Substitutions in a nanobody against a Nocardioides Hpt domain-containing protein

Target sequence: MTAIPGGTSAVDTAVLDDLGRQLGAREEAEEILQMLLDSLEERLRALLQAERDGDAEVLRRVAHSLRSTSYQMGSVVLAGAAGRVEQGQADAESVLPVARAAEAEWRAWLAG

Starting nanobody (VHH) sequence: QVQLQESGGGLVQAGGSLRLSCAASGISISGHVLAWYRQTPGKQRERIAIILDDGITYYVDSVKGRFTISRDDAKNTMYLQMNSLIPEDTAVYYCNLLLRNPHSAEAFWGRGTQVTVSS

The two are predicted to dock like this:
């Protein structure tokens, strides 16, 4: 019987709380995070398509944008995955499971 | 040290246009979320537009279709194109840069530029 240890959070919600404080209200951080979430599927699709097309410059740009935005919203893990793709050290597909985990945690923060 | 400086404000007649600029120094704007806020006397500062590092934008309803936020990372500058101005747009406009540190977020603000829209 293998117990899966408690996972490392894909999102540091203290960063989101601090963002709200710095901007003057939690609702400000919620709006920015919702913008990220609304565009996340399109960004992932663009990342995969750029790799399929062999377009290294577009791949690097989309990966960079995902890395920066993920870091800003408290996901060092997703930012790291995107960064490895940006640097040519991982396939675009490697971002998907991390992105799904971060999305779930981001949506949980929005709900609660 | 990080500094943001707005410019391009002034007096304009209703129906007119202005273009605001926000020049950053001490940090590259690349990779950061940028926004424009405005404030009228006696009211809280209102966020009116946001731009992400990849160019995705959001606007409040009162300016949507009239204002356009943009960024030129090579010039380290953000812009707000303001068209079809109305007297209700009269305010001090502030640029904002959100910098994330490993365990916190830090917001930087410009000093503001006055926009006055006359009838």
């Amino acid at each position: 019987m293998t117990a899966i240890p408690g996972g490392t959070s894909a999102v540091d919600t203290a960063v989101l709380d601090d963002l709200g404080r710095q901007l003057g209200a939690r609702e400000e951080a919620e709006e920015i995070l919702q913008m990220l979430l609304d565009s996340l599927e399109e960004r992932l699709r663009a990342l995969l398509q750029a790799e399929r097309d062999g377009d290294a410059e577009v791949l690097r740009r989309v990966a960079h944008s995902l890395r920066s935005t993920s870091y800003q919203m408290g996901s060092v893990v997703l930012a790291g995955a995107a960064g490895r793709v940006e640097q040519g050290q991982a396939d675009a597909e490697s971002v998907l499971p991390v992105a799904r985990a971060a999305e779930a945690e981001w949506r949980a923060w929005l709900a609660g | 040290q990080v500094q943001l400086q707005e410019s391009g404000g002034g007096l304009v007649q209703a129906g007119g246009s202005l273009r605001l600029s926000c020049a950053a120094s001490g940090i590259s704007i690349s990779g950061h979320v940028l926004a424009w806020y405005r404030q009228t006397p006696g009211k809280q500062r209102e966020r009116i537009a946001i731009i992400l590092d990849d160019g995705i934008t959001y606007y409040v309803d009162s300016v949507k279709g009239r204002f356009t936020i943009s960024r030129d990372d090579a010039k380290n500058t953000m812009y707000l194109q303001m068209n079809s101005l109305i007297p209700e747009d009269t305010a001090v406009y502030y640029c904002n840069l959100l910098l994330r540190n490993p365990h916190s977020a830090e917001a930087f603000w410009g000093r503001g530029t006055q926009v006055t829209v006359s009838s």

The site on the target is mostly helical. It offers the hydrophobic side chains of V15, L19, L23, I32 and M35, surrounded by polar and charged residues such as D18, Q22, E28, E31, R43, S65, T69 and Q72. Numbering runs sequentially along each chain and follows no antibody scheme. All structures and binding effects here are computed, and none is measured.

In the starting model, the binder's framework residue R47 forms salt bridges with target E28 and E31. CDR2 lies against target I32 and M35 and makes polar contacts with R43, S65 and T69, while CDR3 covers V15, D18, L19, Q22, Y71 and Q72. Each step alters the binder, starting from the best design so far, and is judged against that design.

Step 1. Should L98→M go into an affinity-maturation round?

Result: It is optional, since predicted binding is about the same, and the starting design stays. L98 in CDR3 rests against target L19 and hydrogen-bonds through its backbone to Q72. Methionine keeps both contacts and also reaches target L23 and I32. A flexible hydrophobic chain seems to suit this patch, though its extra reach brings no clear gain.

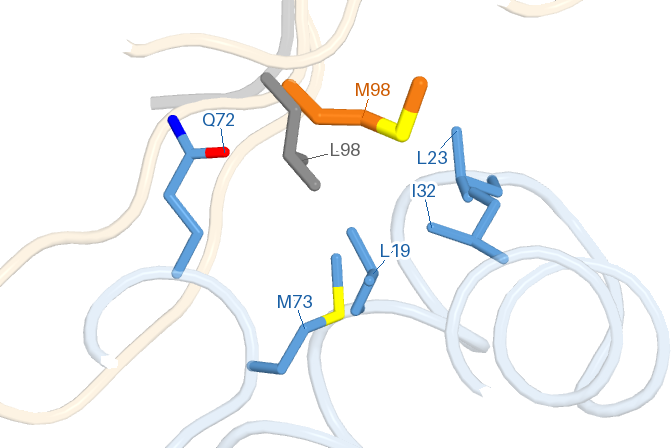
L98→M is shown with target L19, L23, I32 and Q72, with the old side chain gray, the new one orange and target residues blue. Here and below, any dashes link polar atoms that lie close in one sampled model; only those that persist from model to model count as bonds in the text.

Step 2. Would you expect L52→Y together with N96→F to loosen the binder's hold?

Result: Yes, the predicted hold loosens, and the pair is dropped. L52 in CDR2 only grazes target M35 and R43, and N96 in CDR3 grazes L23. The variant cannot be placed reliably on the target, so its contacts are unknown. The aromatic rings may crowd the interface, but neither can be blamed individually.

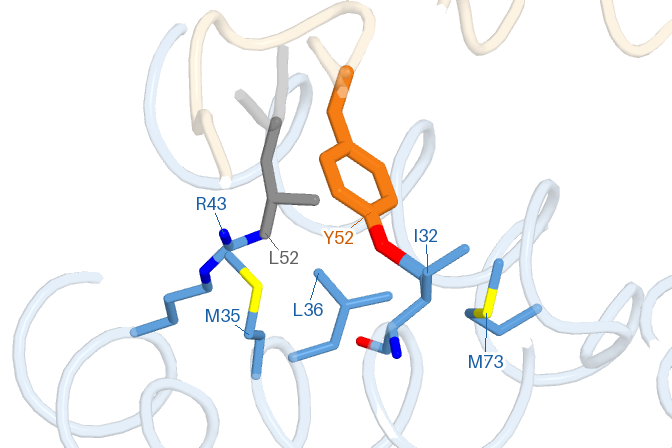
L52→Y is shown with target I32, M35, L36 and R43.

Step 3. Would you keep the N101→F variant or drop it?

Result: Either would do, as computed binding hardly shifts, and N101 stays. This CDR3 residue just brushes target Y71, and so does phenylalanine. Aromatic rings can stack, but these two apparently meet too little to benefit.

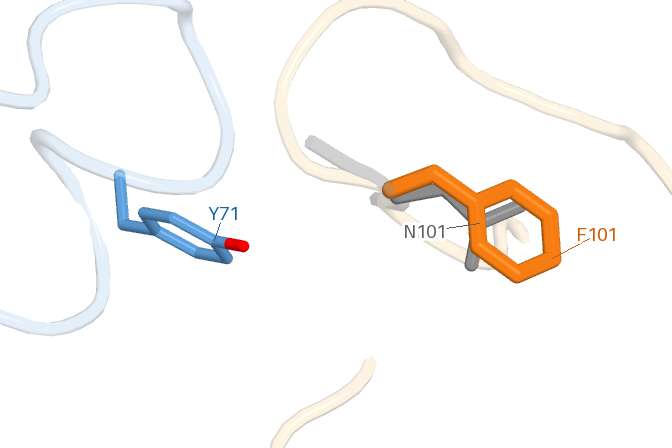
N101→F is shown with target Y71.

Step 4. If the binder carried I50→A, would its binding get stronger?

Result: No, it is predicted to weaken, so I50 remains. This CDR2 isoleucine sits against target I32 and M35. With alanine, no dependable model of the complex emerges. A lone methyl group probably leaves too little side chain to cover that hydrophobic surface.

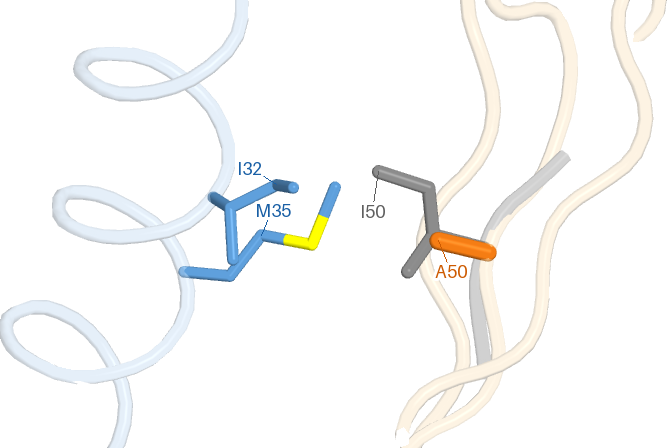
I50→A is shown with target I32 and M35.

Step 5. Does T57→D make this a weaker binder?

Result: Not weaker, just equivalent in the prediction, and it is not carried forward. Threonine and aspartate at this CDR2 position both make only glancing contact with target M35. The new charge probably lies too far toward the edge to matter.

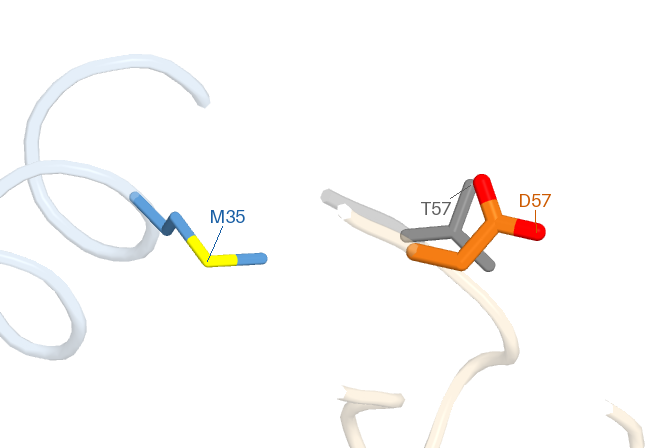
T57→D is shown with target M35.

Step 6. Does A105→I favour binding or disfavour it?

Result: It favours predicted binding, and this variant becomes the best design so far. A105 in CDR3 touches target L19 and makes a backbone hydrogen bond to D18. Isoleucine keeps both and extends to target V15, which may help by burying more hydrophobic surface in this version of the loop.

Hydrogen bonds shift elsewhere too, so the gain may not be purely local. The binder's G31 and A107 backbones bond to target Q72 and Q22 respectively, and its Y58 bonds to the backbone of target M35. Binder L98 loses its bond to Q72.

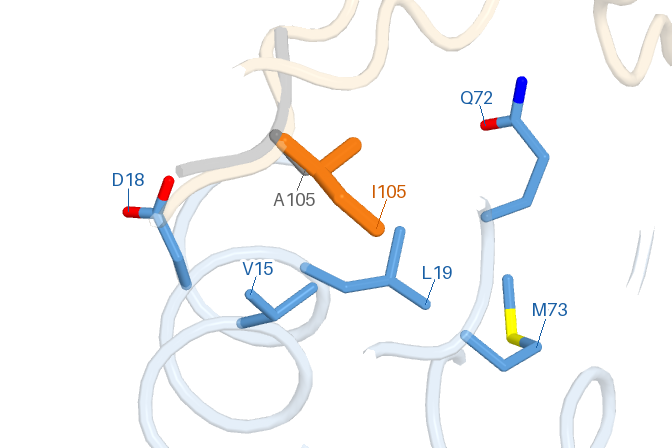
A105→I is shown with target V15, D18, L19 and Q72.

Step 7. Should Y58→K go into an affinity-maturation round?

Result: It is optional, with computed binding essentially unaffected, and Y58 stays. This CDR2 tyrosine lies against target M35 and hydrogen-bonds to the M35 backbone and to S39. Lysine loses those bonds but still touches M35, presumably through its hydrocarbon stem. Binder H32 gains a hydrogen bond to target Q72, which may compensate.

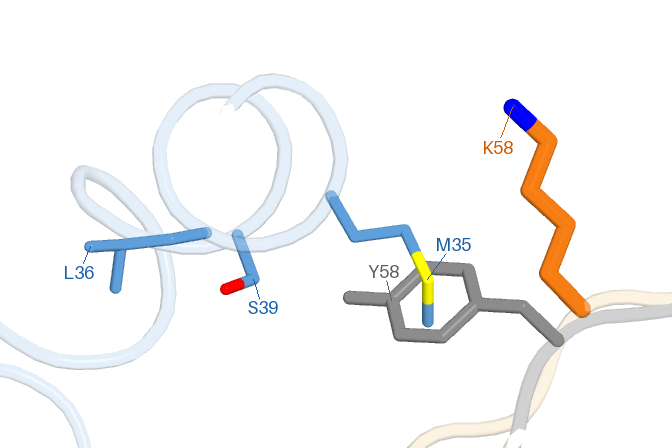
Y58→K is shown with target M35, L36 and S39.

Step 8. Would you expect I50→F to loosen the binder's hold?

Result: No, the modelled hold is about unchanged, and isoleucine is retained. Phenylalanine meets the same target residues, I32 and M35. Taken with the alanine variant, this suggests that position 50 needs hydrophobic bulk but accepts more than one shape.

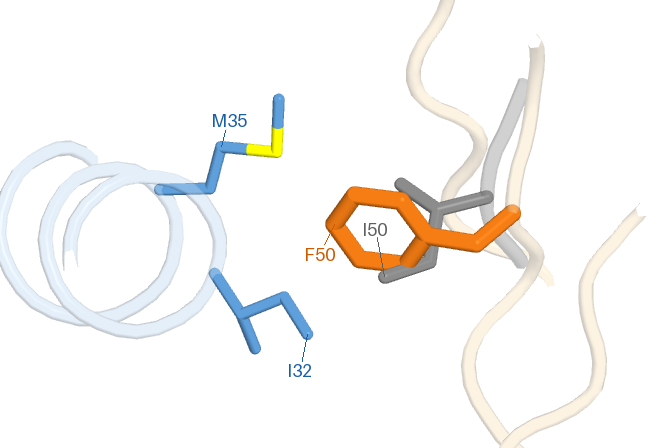
I50→F is shown with target I32 and M35.

Step 9. Would you keep the N101→D variant or drop it?

Result: Drop it, because predicted binding suffers. Aspartate skims target Y71 just as asparagine does, so the contacts do not explain the loss. Since uncharged phenylalanine is tolerated here, the negative charge may be unwelcome on a target face that already carries several acidic residues.

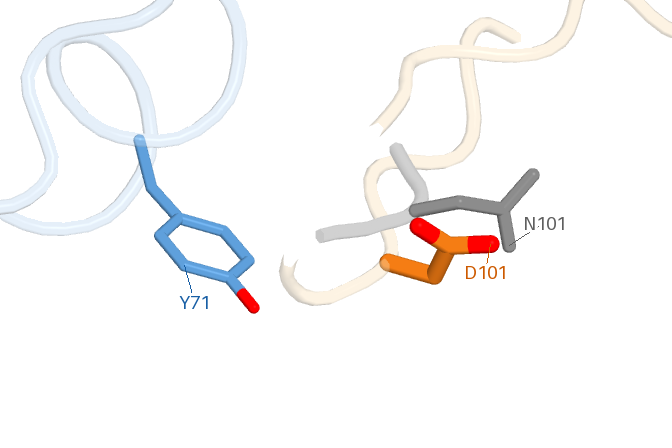
N101→D is shown with target Y71.

Step 10. If the binder carried Y58→L, would its binding get stronger?

Result: No, it is expected to stay about the same, and Y58 again remains. Leucine preserves the contact with target M35 but gives up the hydrogen bonds to M35 and S39. Elsewhere, binder R47 settles against target E28, and binder L98 against L23. Both replacements at position 58 keep touching M35, which suggests that the tyrosine's hydrogen bonds are dispensable.

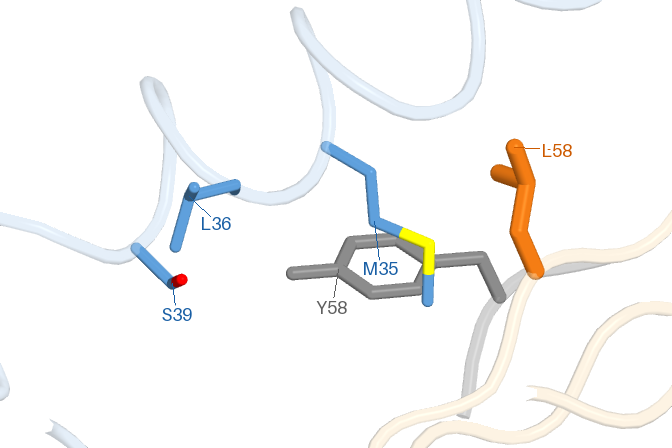
Y58→L is shown with target M35, L36 and S39.

Step 11. Does S104→N make this a weaker binder?

Result: No, the two are predicted to be comparable, so serine stays. S104 in CDR3 sits at the fringe of target V15 and D18. The longer asparagine rests against D18 but forms no hydrogen bond with it, which may be why the closer contact adds little.

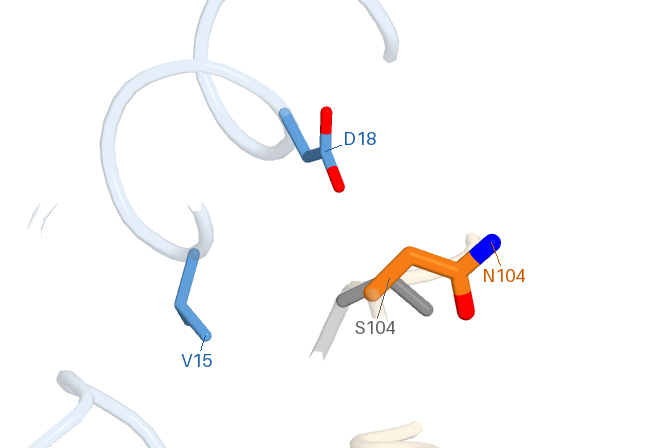
S104→N is shown with target V15 and D18.

Step 12. Does L98→I favour binding or disfavour it?

Result: It disfavours computed binding and is discarded. Isoleucine keeps leucine's contact with target L19 and adds L23. However, binder Y58 loses its hydrogen bond to the target M35 backbone, and the backbone of binder I105 switches its bond from target D18 to Q22. Methionine also reaches L23 without penalty, so the likelier problem is that isoleucine branches next to the backbone and may shift the loop.

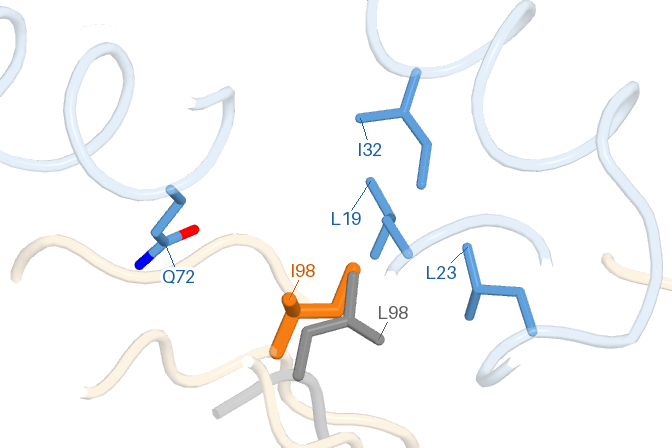
L98→I is shown with target L19, L23, I32 and Q72.

Step 13. Should D54→Q together with E106→S go into an affinity-maturation round?

Result: The pair is optional, since predicted binding holds level, and it is not adopted. D54 in CDR2 forms a salt bridge with target R43 and a hydrogen bond with S65, whereas neutral glutamine finds no lasting partner. In CDR3, position 106 only brushes target Q22 with either side chain. Binder V33 gains contact with target Q72. The salt bridge may be dispensable in this design, or the other changes may offset its loss.

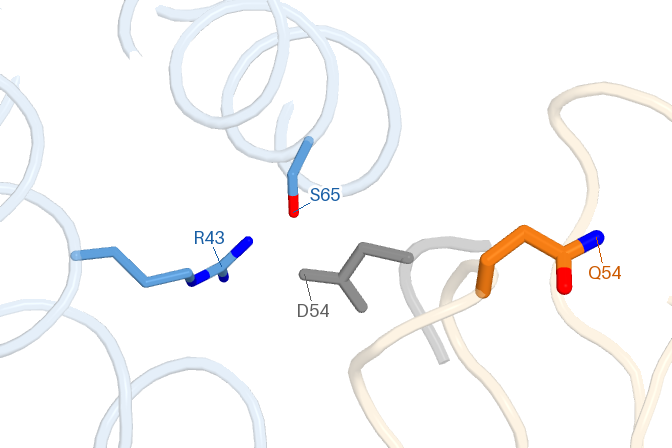
D54→Q is shown with target R43 and S65.

Step 14. Would you expect R100→M together with S104→T to loosen the binder's hold?

Result: No, the predicted hold tightens, making this the best design so far. R100 in CDR3 lies against target V15, Y71 and Q72 and hydrogen-bonds to the Y71 backbone. Methionine keeps only the Q72 contact, and T104 makes no consistent contact where serine grazed V15 and D18.

Elsewhere, binder P102 comes against target Y71, and binder Y37 and R47 against E28. Binder D54 loses its close fit with target S65, I105 its bond to target D18, and W109 its contact with target L23. An uncharged residue at 100 may let the loop seat better, but the contacts give no clear explanation, and neither substitution is tested alone.

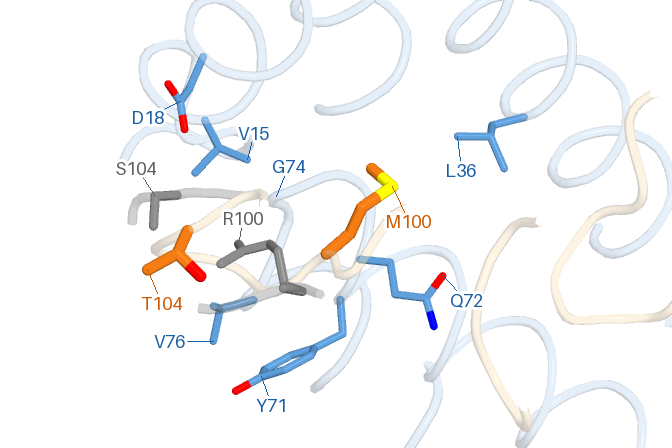
R100→M and S104→T are shown with target V15, D18, Y71, Q72 and V76.

Step 15. Would you keep the E106→R variant or drop it?

Result: Drop it, as modelled binding worsens. Glutamate and arginine both make only marginal contact with target Q22, so direct contacts do not account for the result. The charge reversal or the longer side chain might disturb CDR3 itself.

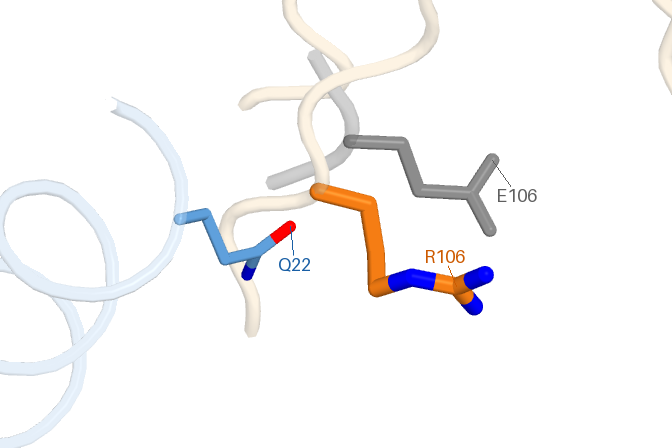
E106→R is shown with target Q22.

Step 16. If the binder carried I105→A, would its binding get stronger?

Result: Yes, it is predicted to get much stronger, and this becomes the best design so far. I105 touches target V15, L19 and Q22. Alanine nestles against target D18 and L19 and restores the backbone hydrogen bond to D18. Binder M100 now reaches target V15, binder H103 hydrogen-bonds to D12, and binder L52 meets M35. Binder Y37 and R47 lose their close fit against target E28.

This reverses the substitution that helps in step 6, but the loop now carries M100 and T104. A plausible reading is that a small residue at 105 lets this loop lie closer while methionine takes over V15. The preferred size seems to depend on the neighbours.

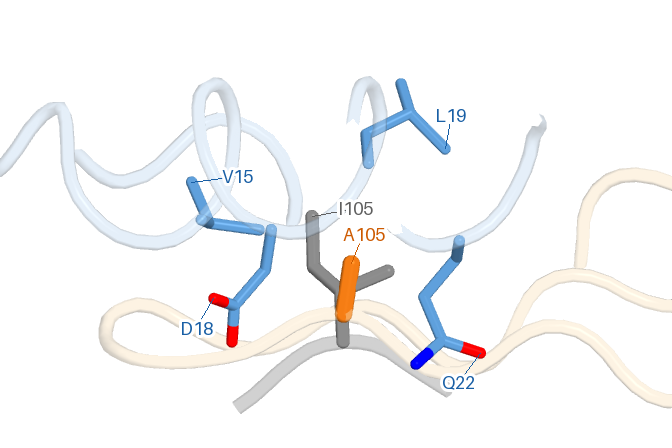
I105→A is shown with target V15, D18, L19 and Q22.

Step 17. Does D53→N together with A105→I make this a weaker binder?

Result: Yes, a much weaker one by prediction, and the pair is rejected. In CDR2, asparagine keeps the hydrogen bond from D53 to target T69 and adds one to Q72. I105 touches target V15 and L19, but its backbone bonds to Q22 instead of D18. Binder M100 loses target V15, H103 loses its bond to target D12, and D54 sits less closely against target R43. Binder Y37 and R47 return against target E28.

These shifts largely undo step 16, which points to isoleucine as a major cause. The effect of D53→N alone is unknown.

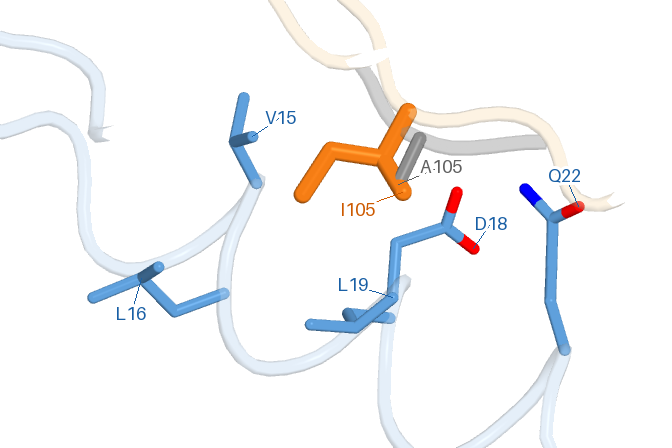
A105→I is shown with target V15, D18, L19 and Q22.

Step 18. Does D54→Q together with T104→P favour binding or disfavour it?

Result: The pair strongly disfavours predicted binding and is dropped. D54 makes a salt bridge with target R43 and a hydrogen bond with S39, while glutamine merely rests against S65. T104 skims target V15 and D18, and proline skims only D18. Binder G31 and D53 lose their hydrogen bonds to target Q72 and T69, and binder P102 leaves Y71. New contacts from binder I56 to target R43, and from binder M100 to L19 and Q72, do not make up the loss.

Proline may constrain CDR3 unfavourably, or the salt bridge may matter more than it does in step 13. The paired substitutions leave this open.

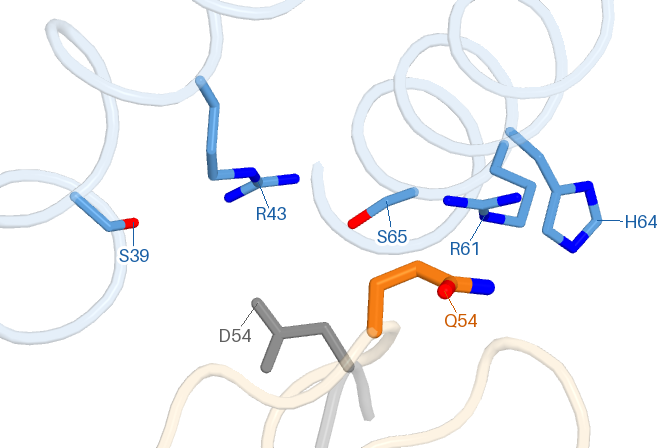
D54→Q is shown with target S39, R43 and S65.

The best design overall comes from step 16. It differs from the start only by R100→M and S104→T, yet its predicted binding is far better, and its interface is modelled with confidence.

Final sequence: QVQLQESGGGLVQAGGSLRLSCAASGISISGHVLAWYRQTPGKQRERIAIILDDGITYYVDSVKGRFTISRDDAKNTMYLQMNSLIPEDTAVYYCNLLLMNPHTAEAFWGRGTQVTVSS

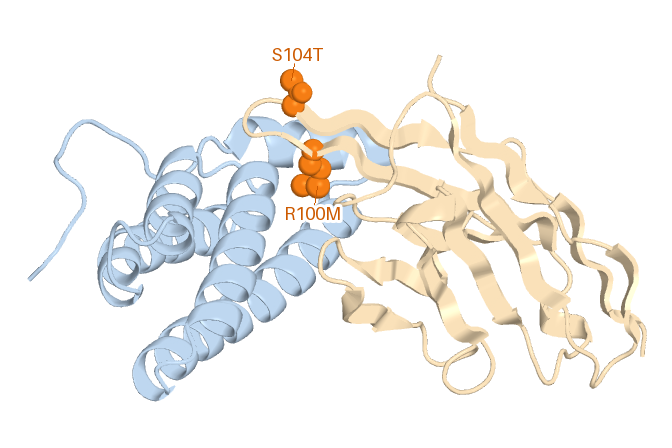
The final complex is shown with the target pale blue, the binder pale orange and the side chains that differ from the start as orange spheres.

Against this target, the predictions favour hydrophobic coverage surrounded by polar contacts. Binder position 50 needs a sizeable hydrophobic side chain, isoleucine or phenylalanine, over target I32 and M35, with binder L52 and Y58 also meeting M35. Position 98 suits leucine or methionine against target L19. In CDR3 the favoured combination is M100, T104 and a small A105. It lets M100 cover target V15 and Q72, P102 meet target Y71 and V76, and the A105 backbone bond to target D18.

Around this core, the best model pairs binder R47 with target E28 and E31, D54 with target R43 and S39, D53 with target T69, and H103 with target D12. These pairings are sensible to preserve, although none is tested in isolation. Binder positions 57 and 58 tolerate the replacements tried, without gain.

The predictions argue against alanine at binder position 50, isoleucine at 98, aspartate at 101, arginine at 106, and isoleucine at 105 once M100 and T104 are present. They also disfavour L52→Y with N96→F, and D54→Q with T104→P, each as a pair. Above all, they favour choosing CDR3 side chains together, because a residue that helps one version of the loop can hinder another.